# Nanobody mutants against a Helicobacter methyltransferase

The target is methylated-DNA--[protein]-cysteine S-methyltransferase from an uncultured Helicobacter species.

Target sequence: MVLVKCVLTPIGKLYVGAENEQIVALDMSRLEGDEASNHPLLCEAARQLEAYFSKKLRTFSLPLNPSGSAFQKAVWRELCAIPYGEVRSYQEIACAVGNAKASRAVGNANNKNPLMIIVPCHRVLSHSYHTLGFSPKALGGYAFGLETKQYLLRLEGVL

Starting nanobody, numbered sequentially along the chain: ELQLVESGGGLVQAGGSLTVSCAASGFTFSEYLSGWSRQAPGKERELVAAINPEGRTNYADTVKGRFTISRDNAKNTLYLQMNSLKPEDTAMYYCAKLDTKGPRHEYYWGQGTQVTVSG

Predicted structure:
């Protein structure tokens, strides 16, 4: 059973979901599940999100269990290795998961990330950022909109 | 090698008190979100208390005001003081390392210690 807490943030309402004592969802869209605003894990997740948006936290420290294929989970694991304030290209992530030709599949896995922010898919850019800087073209896509991606990157000091 | 060893469980009368403890090796409690979960027969595991690296605590509504989580950093030991115990607190109690740092997402808990509340 998924337990859900709504957290107000500078980018709007975020919905955090927990199941089996692990965080399983963080999304801008409402989650299916029972409201559990006082659940100890969800309260700690909310505290970390508040600290992140206040620039007082750089690394999330939460038990995570995102659902997905083995490939998707491998991609999401590599996303979590990208330090705060750094970025990687889709190609660099593809190399890290052991398949340098899988950049498009990495992009698809990136877009299916169930844990926005905590699994930092916003830190993955088009390879062209090496030559074009952080122009809109180099930023690439983002499941939650380019404006949100730009906000998160600006918050982390990339932009 | 990570290990979590719970102890201090036992039989206690309703209204009584009990402290369970958890000794850790292979990691330092003060660096991670940690906590206590419990599981009664036929029920889902419930996280009842958590403590973060800064020492902030959160409790499930079912135990708030009765249970206190604490951490002794010198002994690398996590405690759960349980007061005003009720029969519905009867469960196996597990301490847990509730987070990972970096790309590995490994959740750890011990073998548990049984707490039985009679009456």
């Amino acid at each position: 059973m998924v337990l859900v807490k709504c957290v107000l943030t500078p980018i709007g309402k975020l919905y955090v979901g927990a199941e089996n004592e692990q965080i399983v969802a963080l999304d801008m869209s409402r989650l299916e599940g029972d409201e559990a605003s006082n659940h100890p894990l969800l309260c700690e997740a909310a505290r970390q999100l508040e600290a992140y948006f206040s620039k007082k936290l750089r690394t999330f420290s939460l038990p995570l269990n995102p659902s997905g294929s083995a490939f998707q989970k491998a991609v999401w694991r590599e996303l979590c290795a990208i330090p705060y304030g750094e970025v990687r290209s889709y190609q660099e992530i593809a190399c890290a998961v052991g398949n340098a030709k899988a950049s498009r599949a990495v992009g698809n896995a990136n877009n299916k990330n169930p844990l926005m922010i905590i699994v930092p898919c916003h830190r993955v850019l088009s390879h062209s950022y090496h030559t074009l800087g952080f122009s809109p073209k180099a930023l690439g896509g983002y499941a939650f909109g380019l404006e949100t991606k730009q906000y998160l990157l600006r918050l982390e000091g990339v932009l | 090698e990570l290990q979590l060893v719970e102890s201090g469980g036992g039989l206690v009368q309703a209204g009584g008190s009990l402290t369970v403890s958890c000794a850790a090796s292979g990691f330092t409690f003060s660096e991670y979100l940690s906590g206590w979960s419990r599981q009664a027969p036929g029920k889902e595991r419930e996280l009842v208390a958590a403590i973060n690296p800064e020492g902030r605590t959160n409790y499930a509504d079912t135990v708030k005001g009765r249970f206190t989580i604490s951490r002794d950093n010198a002994k690398n030991t996590l405690y759960l003081q349980m007061n005003s115990l009720k029969p519905e607190d009867t469960a196996m109690y597990y301490c847990a390392k509730l987070d990972t740092k970096g790309p590995r997402h490994e959740y750890y808990w011990g073998q548990g210690t049984q707490v039985t509340v009679s009456g």

All structures and binding effects described here are computed predictions, and none has been measured.

## 1. p.Leu33Met

Can p.Leu33Met in CDR1 be regarded as beneficial for engaging the target?

No, it is predicted to be detrimental, so the starting nanobody remains the parent, meaning the best design so far. Leu33 rests against target Glu44, whereas the mutant has no reliably modelled binding position. A compact, branched side chain may fit here better than flexible methionine.

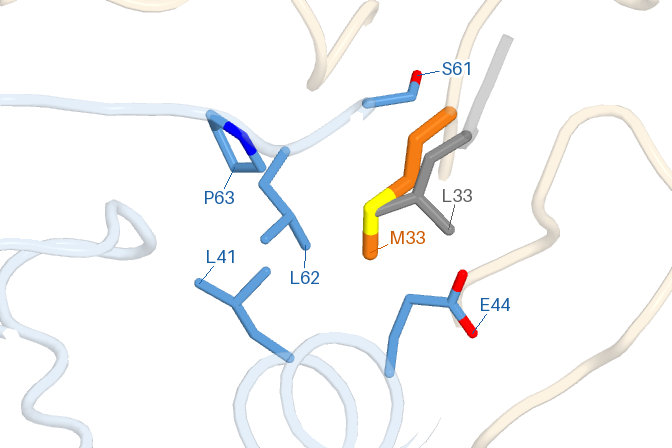
p.Leu33Met, with the old side chain in gray, the new one in orange, and target Leu41, Glu44, Ser61, Leu62 and Pro63 in blue. Only one of the repeated predictions is pictured each time, with dashes for its possible hydrogen bonds; the text counts only contacts that most of the models share.

## 2. p.Thr100Val

After p.Thr100Val in CDR3, how well does the nanobody bind?

Far less well than before, according to the prediction, and the parent stays. Thr100 only grazes target Leu62, and the mutant cannot be placed with confidence. Valine replaces a hydroxyl with a methyl group, but so faint a contact does not explain so large a loss.

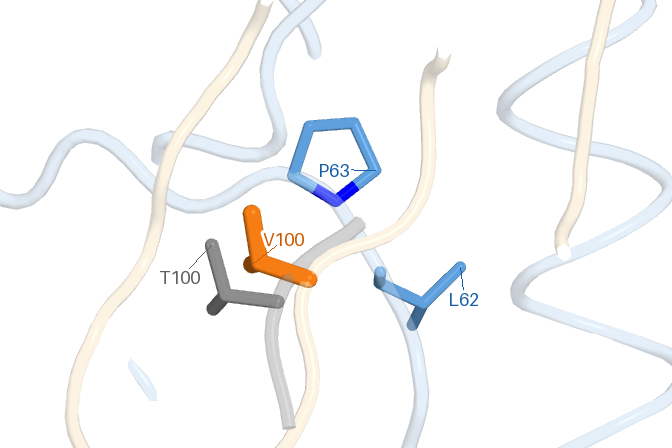
p.Thr100Val beside target Leu62 and Pro63.

## 3. p.Asn52His

Would the CDR2 mutant p.Asn52His bind better or worse than the parent?

It is predicted to bind much worse and is dropped. Asn52 lies against target Glu44 and hydrogen-bonds to it, while the mutant's placement is uncertain. The bulkier histidine ring may be unable to reproduce the geometry of the small amide.

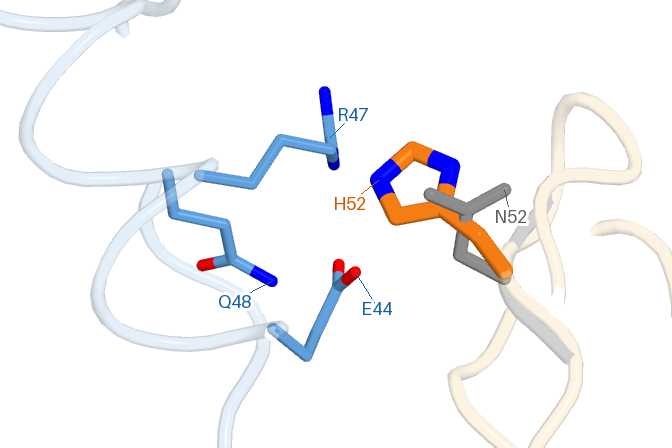
p.Asn52His laid onto the parent's pose, with target Glu44, Arg47 and Gln48.

## 4. p.Arg56Trp

Does p.Arg56Trp in CDR2 give the target a stronger partner?

No, the predicted partner is far weaker, so Arg56 stays. It touches target Arg47 despite their shared positive charge. Tryptophan removes that repulsion, yet no dependable binding arrangement emerges. Perhaps the flexible arginine packs in a way that a rigid ring cannot.

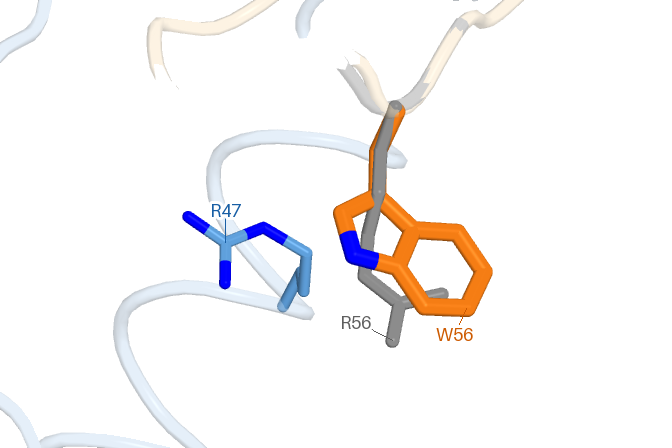
p.Arg56Trp laid onto the parent's pose, with target Arg47.

## 5. p.Arg104Phe

Before p.Arg104Phe in CDR3 goes on the order sheet, does it hurt binding?

No, it is predicted to help greatly, and this mutant becomes the parent. Arg104 has no lasting contact with the target. Phe104 nestles against target Leu64 and Pro66 in a loop and Trp76, Arg77 and Cys80 in a helix, and its backbone hydrogen-bonds to that of Leu64. This largely nonpolar patch probably suits an aromatic ring better than a charge.

Nearby, binder Leu98 gains contact with target Ser61 and Leu62, and binder His105 gains a hydrogen bond to the Leu62 backbone. Binder Asp99 loses its hydrogen bond and packing with Ser61.

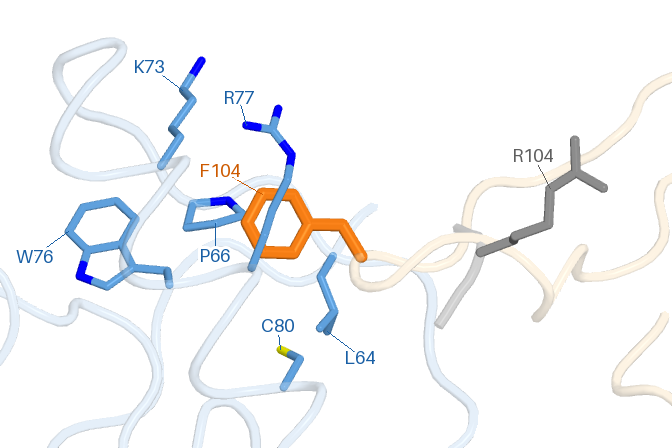
p.Arg104Phe, with the old binder laid onto the new pose, among target Leu64, Pro66, Lys73, Trp76, Arg77 and Cys80.

## 6. p.Glu54Phe

After p.Glu54Phe in CDR2, does the nanobody attach better than before?

No, it is expected to attach less well, and the mutation is set aside. Glu54 forms a salt bridge with target Arg47, while phenylalanine finds no stable contact. The likely cost is giving up a charge pair for nothing in return.

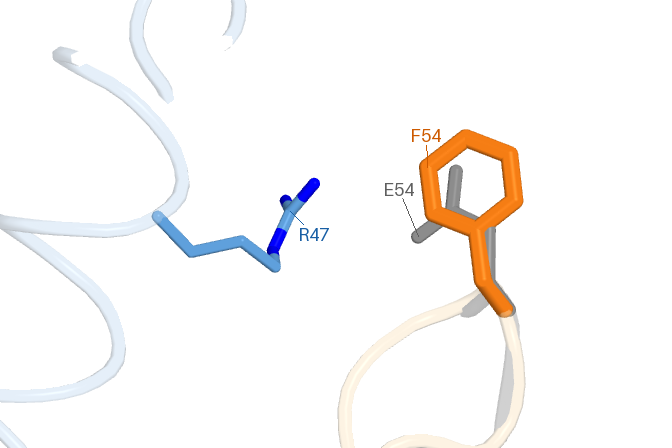
p.Glu54Phe beside target Arg47.

## 7. p.Asn58Tyr

Can p.Asn58Tyr in CDR2 be considered beneficial for binding?

Yes, it is beneficial in the prediction and joins Phe104 in the parent. Asn58 touches Pro40 and Cys43 on a target helix. Tyrosine keeps those contacts and adds packing and a hydrogen bond with target Glu44. Its longer reach and polar tip seem suited to a surface that mixes nonpolar and acidic groups.

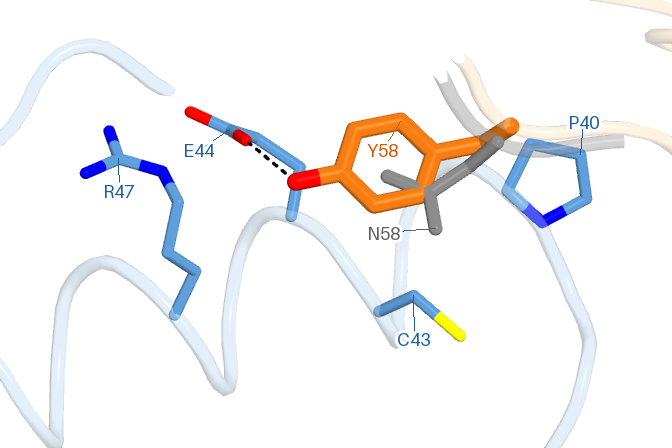
p.Asn58Tyr with target Pro40, Cys43, Glu44 and Arg47.

## 8. p.Glu54Asn

How well does the nanobody bind after p.Glu54Asn?

Less well than before, by the prediction, so Glu54 is retained. The salt bridge to target Arg47 gives way to a glancing contact. Shorter and uncharged, asparagine is presumably a poorer partner for arginine.

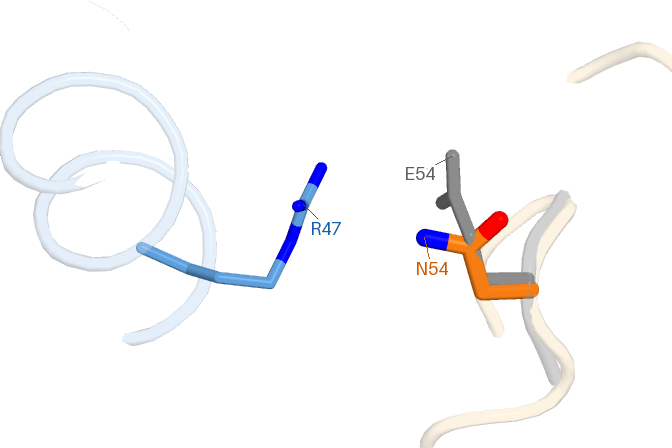
p.Glu54Asn beside target Arg47.

## 9. p.Glu54Trp

Would the p.Glu54Trp mutant bind better or worse than the parent?

Its computed binding is far worse, and the parent is unchanged. Tryptophan does lie against target Arg47, but the salt bridge is gone. Aromatic rings can pair favorably with arginine, yet here the bulky ring appears to be a poor substitute for a negative charge.

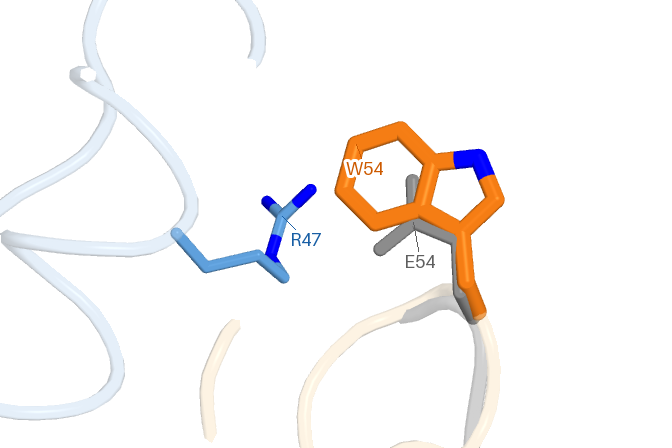
p.Glu54Trp beside target Arg47.

## 10. p.Tyr107Trp

Does p.Tyr107Trp in CDR3 offer the target a stronger partner than the parent?

Yes, a stronger partner is predicted, and Trp107 is carried forward with Tyr58 and Phe104. In the parent, Tyr107 sits against the target loop residues Glu21 and Pro63. Tryptophan preserves that packing and adds a hydrogen bond to the Glu21 backbone. Its broad ring and NH donor plausibly account for the gain.

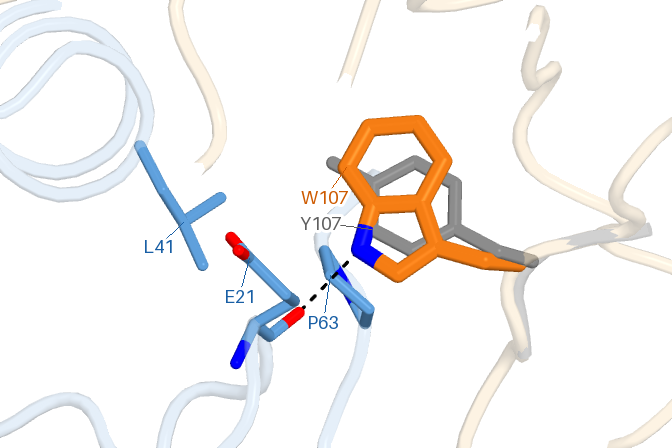
p.Tyr107Trp with target Glu21, Leu41 and Pro63.

## 11. p.Tyr58Ile

Does p.Tyr58Ile hurt binding to the target?

Yes, modelled binding suffers, so Tyr58 stays. Isoleucine still touches target Pro40 and Glu44 but loses the Cys43 contact and the hydrogen bond to Glu44. Binder Asn52 also loses its hold on Glu44, and binder Glu54 its salt bridge to target Arg47. Tyrosine may therefore help seat the rest of CDR2 against the helix.

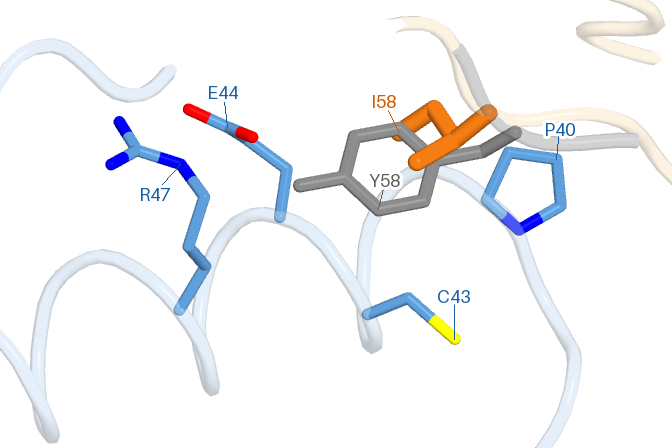
p.Tyr58Ile with target Pro40, Cys43, Glu44 and Arg47.

## 12. p.His105Gln

With p.His105Gln in CDR3, does the nanobody attach any better?

No, it is predicted to attach about as before, and His105 is kept. Both residues hydrogen-bond to the backbone of target Leu62 and pair backbone to backbone with target Leu64. Glutamine trades packing against target Ser61 for a hydrogen bond to the backbone of target Phe60, which seems an even exchange.

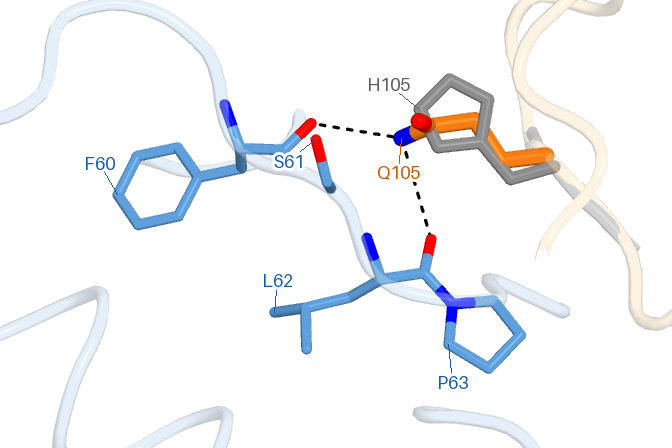
p.His105Gln with target Phe60, Ser61, Leu62 and Pro63.

## 13. p.Glu54Asn

Can p.Glu54Asn be regarded as beneficial now that the parent carries Trp107?

No, it is predicted to be inconsequential and is not adopted. Asparagine again gives up the salt bridge and only brushes target Arg47. The contacts do not explain why this is tolerated here but not in the earlier parent, so the salt bridge may be useful without being essential.

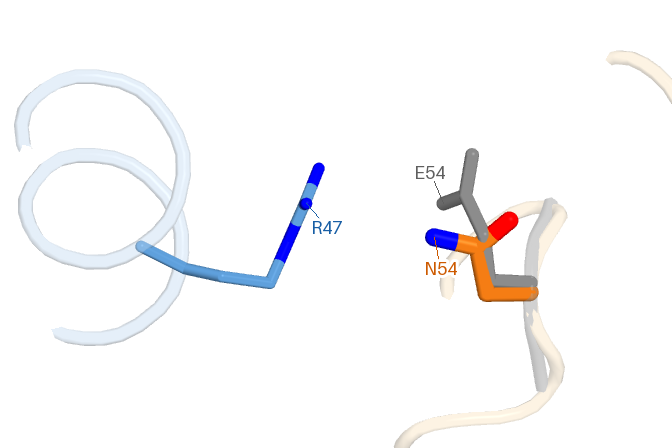
p.Glu54Asn with target Arg47.

## 14. p.Leu33Lys

After p.Leu33Lys, how well does the nanobody bind?

It is expected to bind far less well, and Leu33 remains. Leucine leans on target Glu44, and although lysine could in principle pair with that acid, the mutant yields no trustworthy complex. Together with the methionine result, this suggests that the position favors a compact nonpolar side chain over a long, flexible one, especially if charged.

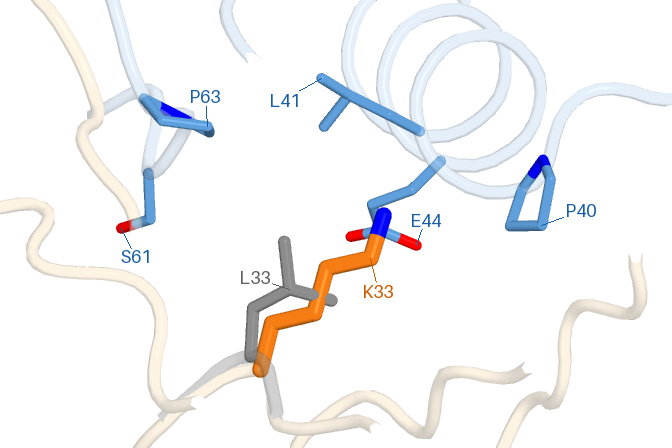
p.Leu33Lys laid onto the parent's pose, with target Pro40, Leu41, Glu44, Ser61 and Pro63.

## 15. p.Thr28Pro

Would the CDR1 mutant p.Thr28Pro bind better or worse than the parent?

Neither: predicted binding is about the same, and the parent keeps Thr28. Neither residue makes a persistent contact with the target, which may be why the stiffer proline matters so little.

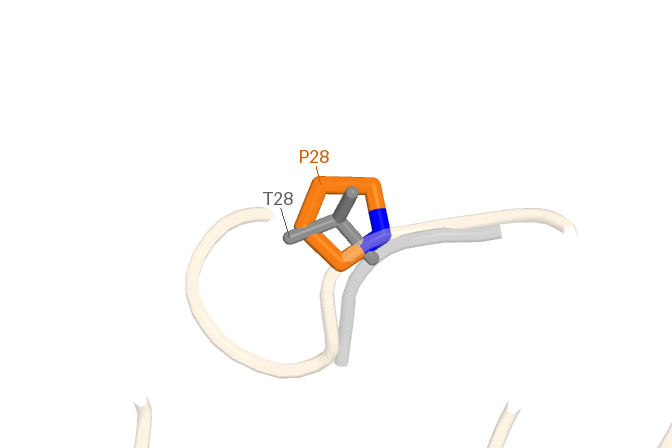
p.Thr28Pro, with no target residue close enough to be drawn.

## 16. p.Phe104Asp

Does p.Phe104Asp give the target a stronger partner?

No, the computed partner is weaker, so Phe104 stays. Aspartate forms a salt bridge with target Arg77, but loses the ring's packing against target Leu64, Pro66, Trp76, Arg77 and Cys80, along with the backbone hydrogen bond to Leu64. A charge pair apparently cannot make up for leaving this patch uncovered.

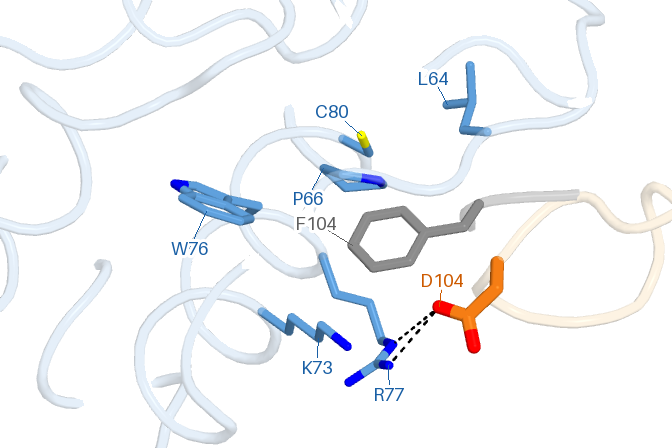
p.Phe104Asp among target Leu64, Pro66, Lys73, Trp76, Arg77 and Cys80.

## What does this target want from a binder?

The best design of the series combines p.Asn58Tyr, p.Arg104Phe and p.Tyr107Trp. It is predicted to bind far better than the starting nanobody, and its interface is modelled with confidence.

Final sequence: ELQLVESGGGLVQAGGSLTVSCAASGFTFSEYLSGWSRQAPGKERELVAAINPEGRTYYADTVKGRFTISRDNAKNTLYLQMNSLKPEDTAMYYCAKLDTKGPFHEWYWGQGTQVTVSG

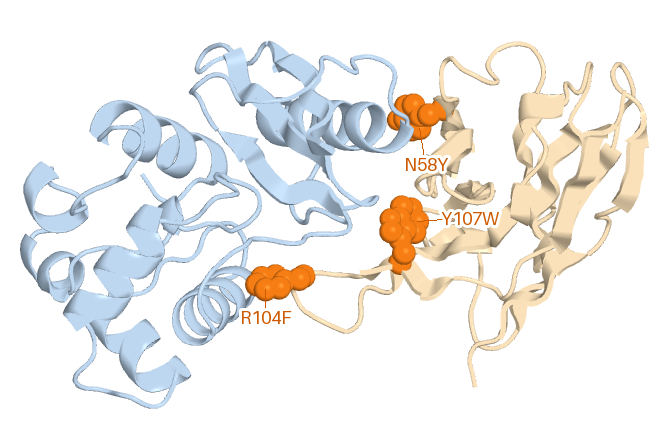
The whole final complex, with the target in pale blue, the binder in pale orange and the side chains that differ from the start as orange spheres.

In CDR3, the predictions most strongly favor phenylalanine at 104, covering the patch between target Leu64 and Pro66 and the helix bearing Trp76, Arg77 and Cys80. They also favor tryptophan at 107, against target Glu21 and Pro63. Position 105 accepts histidine or glutamine, both of which hydrogen-bond to the target backbone.

Along the target helix from Pro40 to Arg47, they favor tyrosine at binder position 58 for packing and hydrogen bonding, a small amide at 52 and leucine at 33. Glutamate is the safest choice at 54, opposite target Arg47. In the framework, binder Leu47, Ala60, Asp61 and Trp109 also touch the target, though no mutant tests them.

The predictions argue against aromatic rings at 54, tryptophan at 56, histidine at 52, isoleucine at 58, methionine or lysine at 33, valine at 100 and either charge at 104. Charge matching alone is a poor guide here, since each predicted gain comes from an aromatic residue that both packs against the target and adds a hydrogen bond.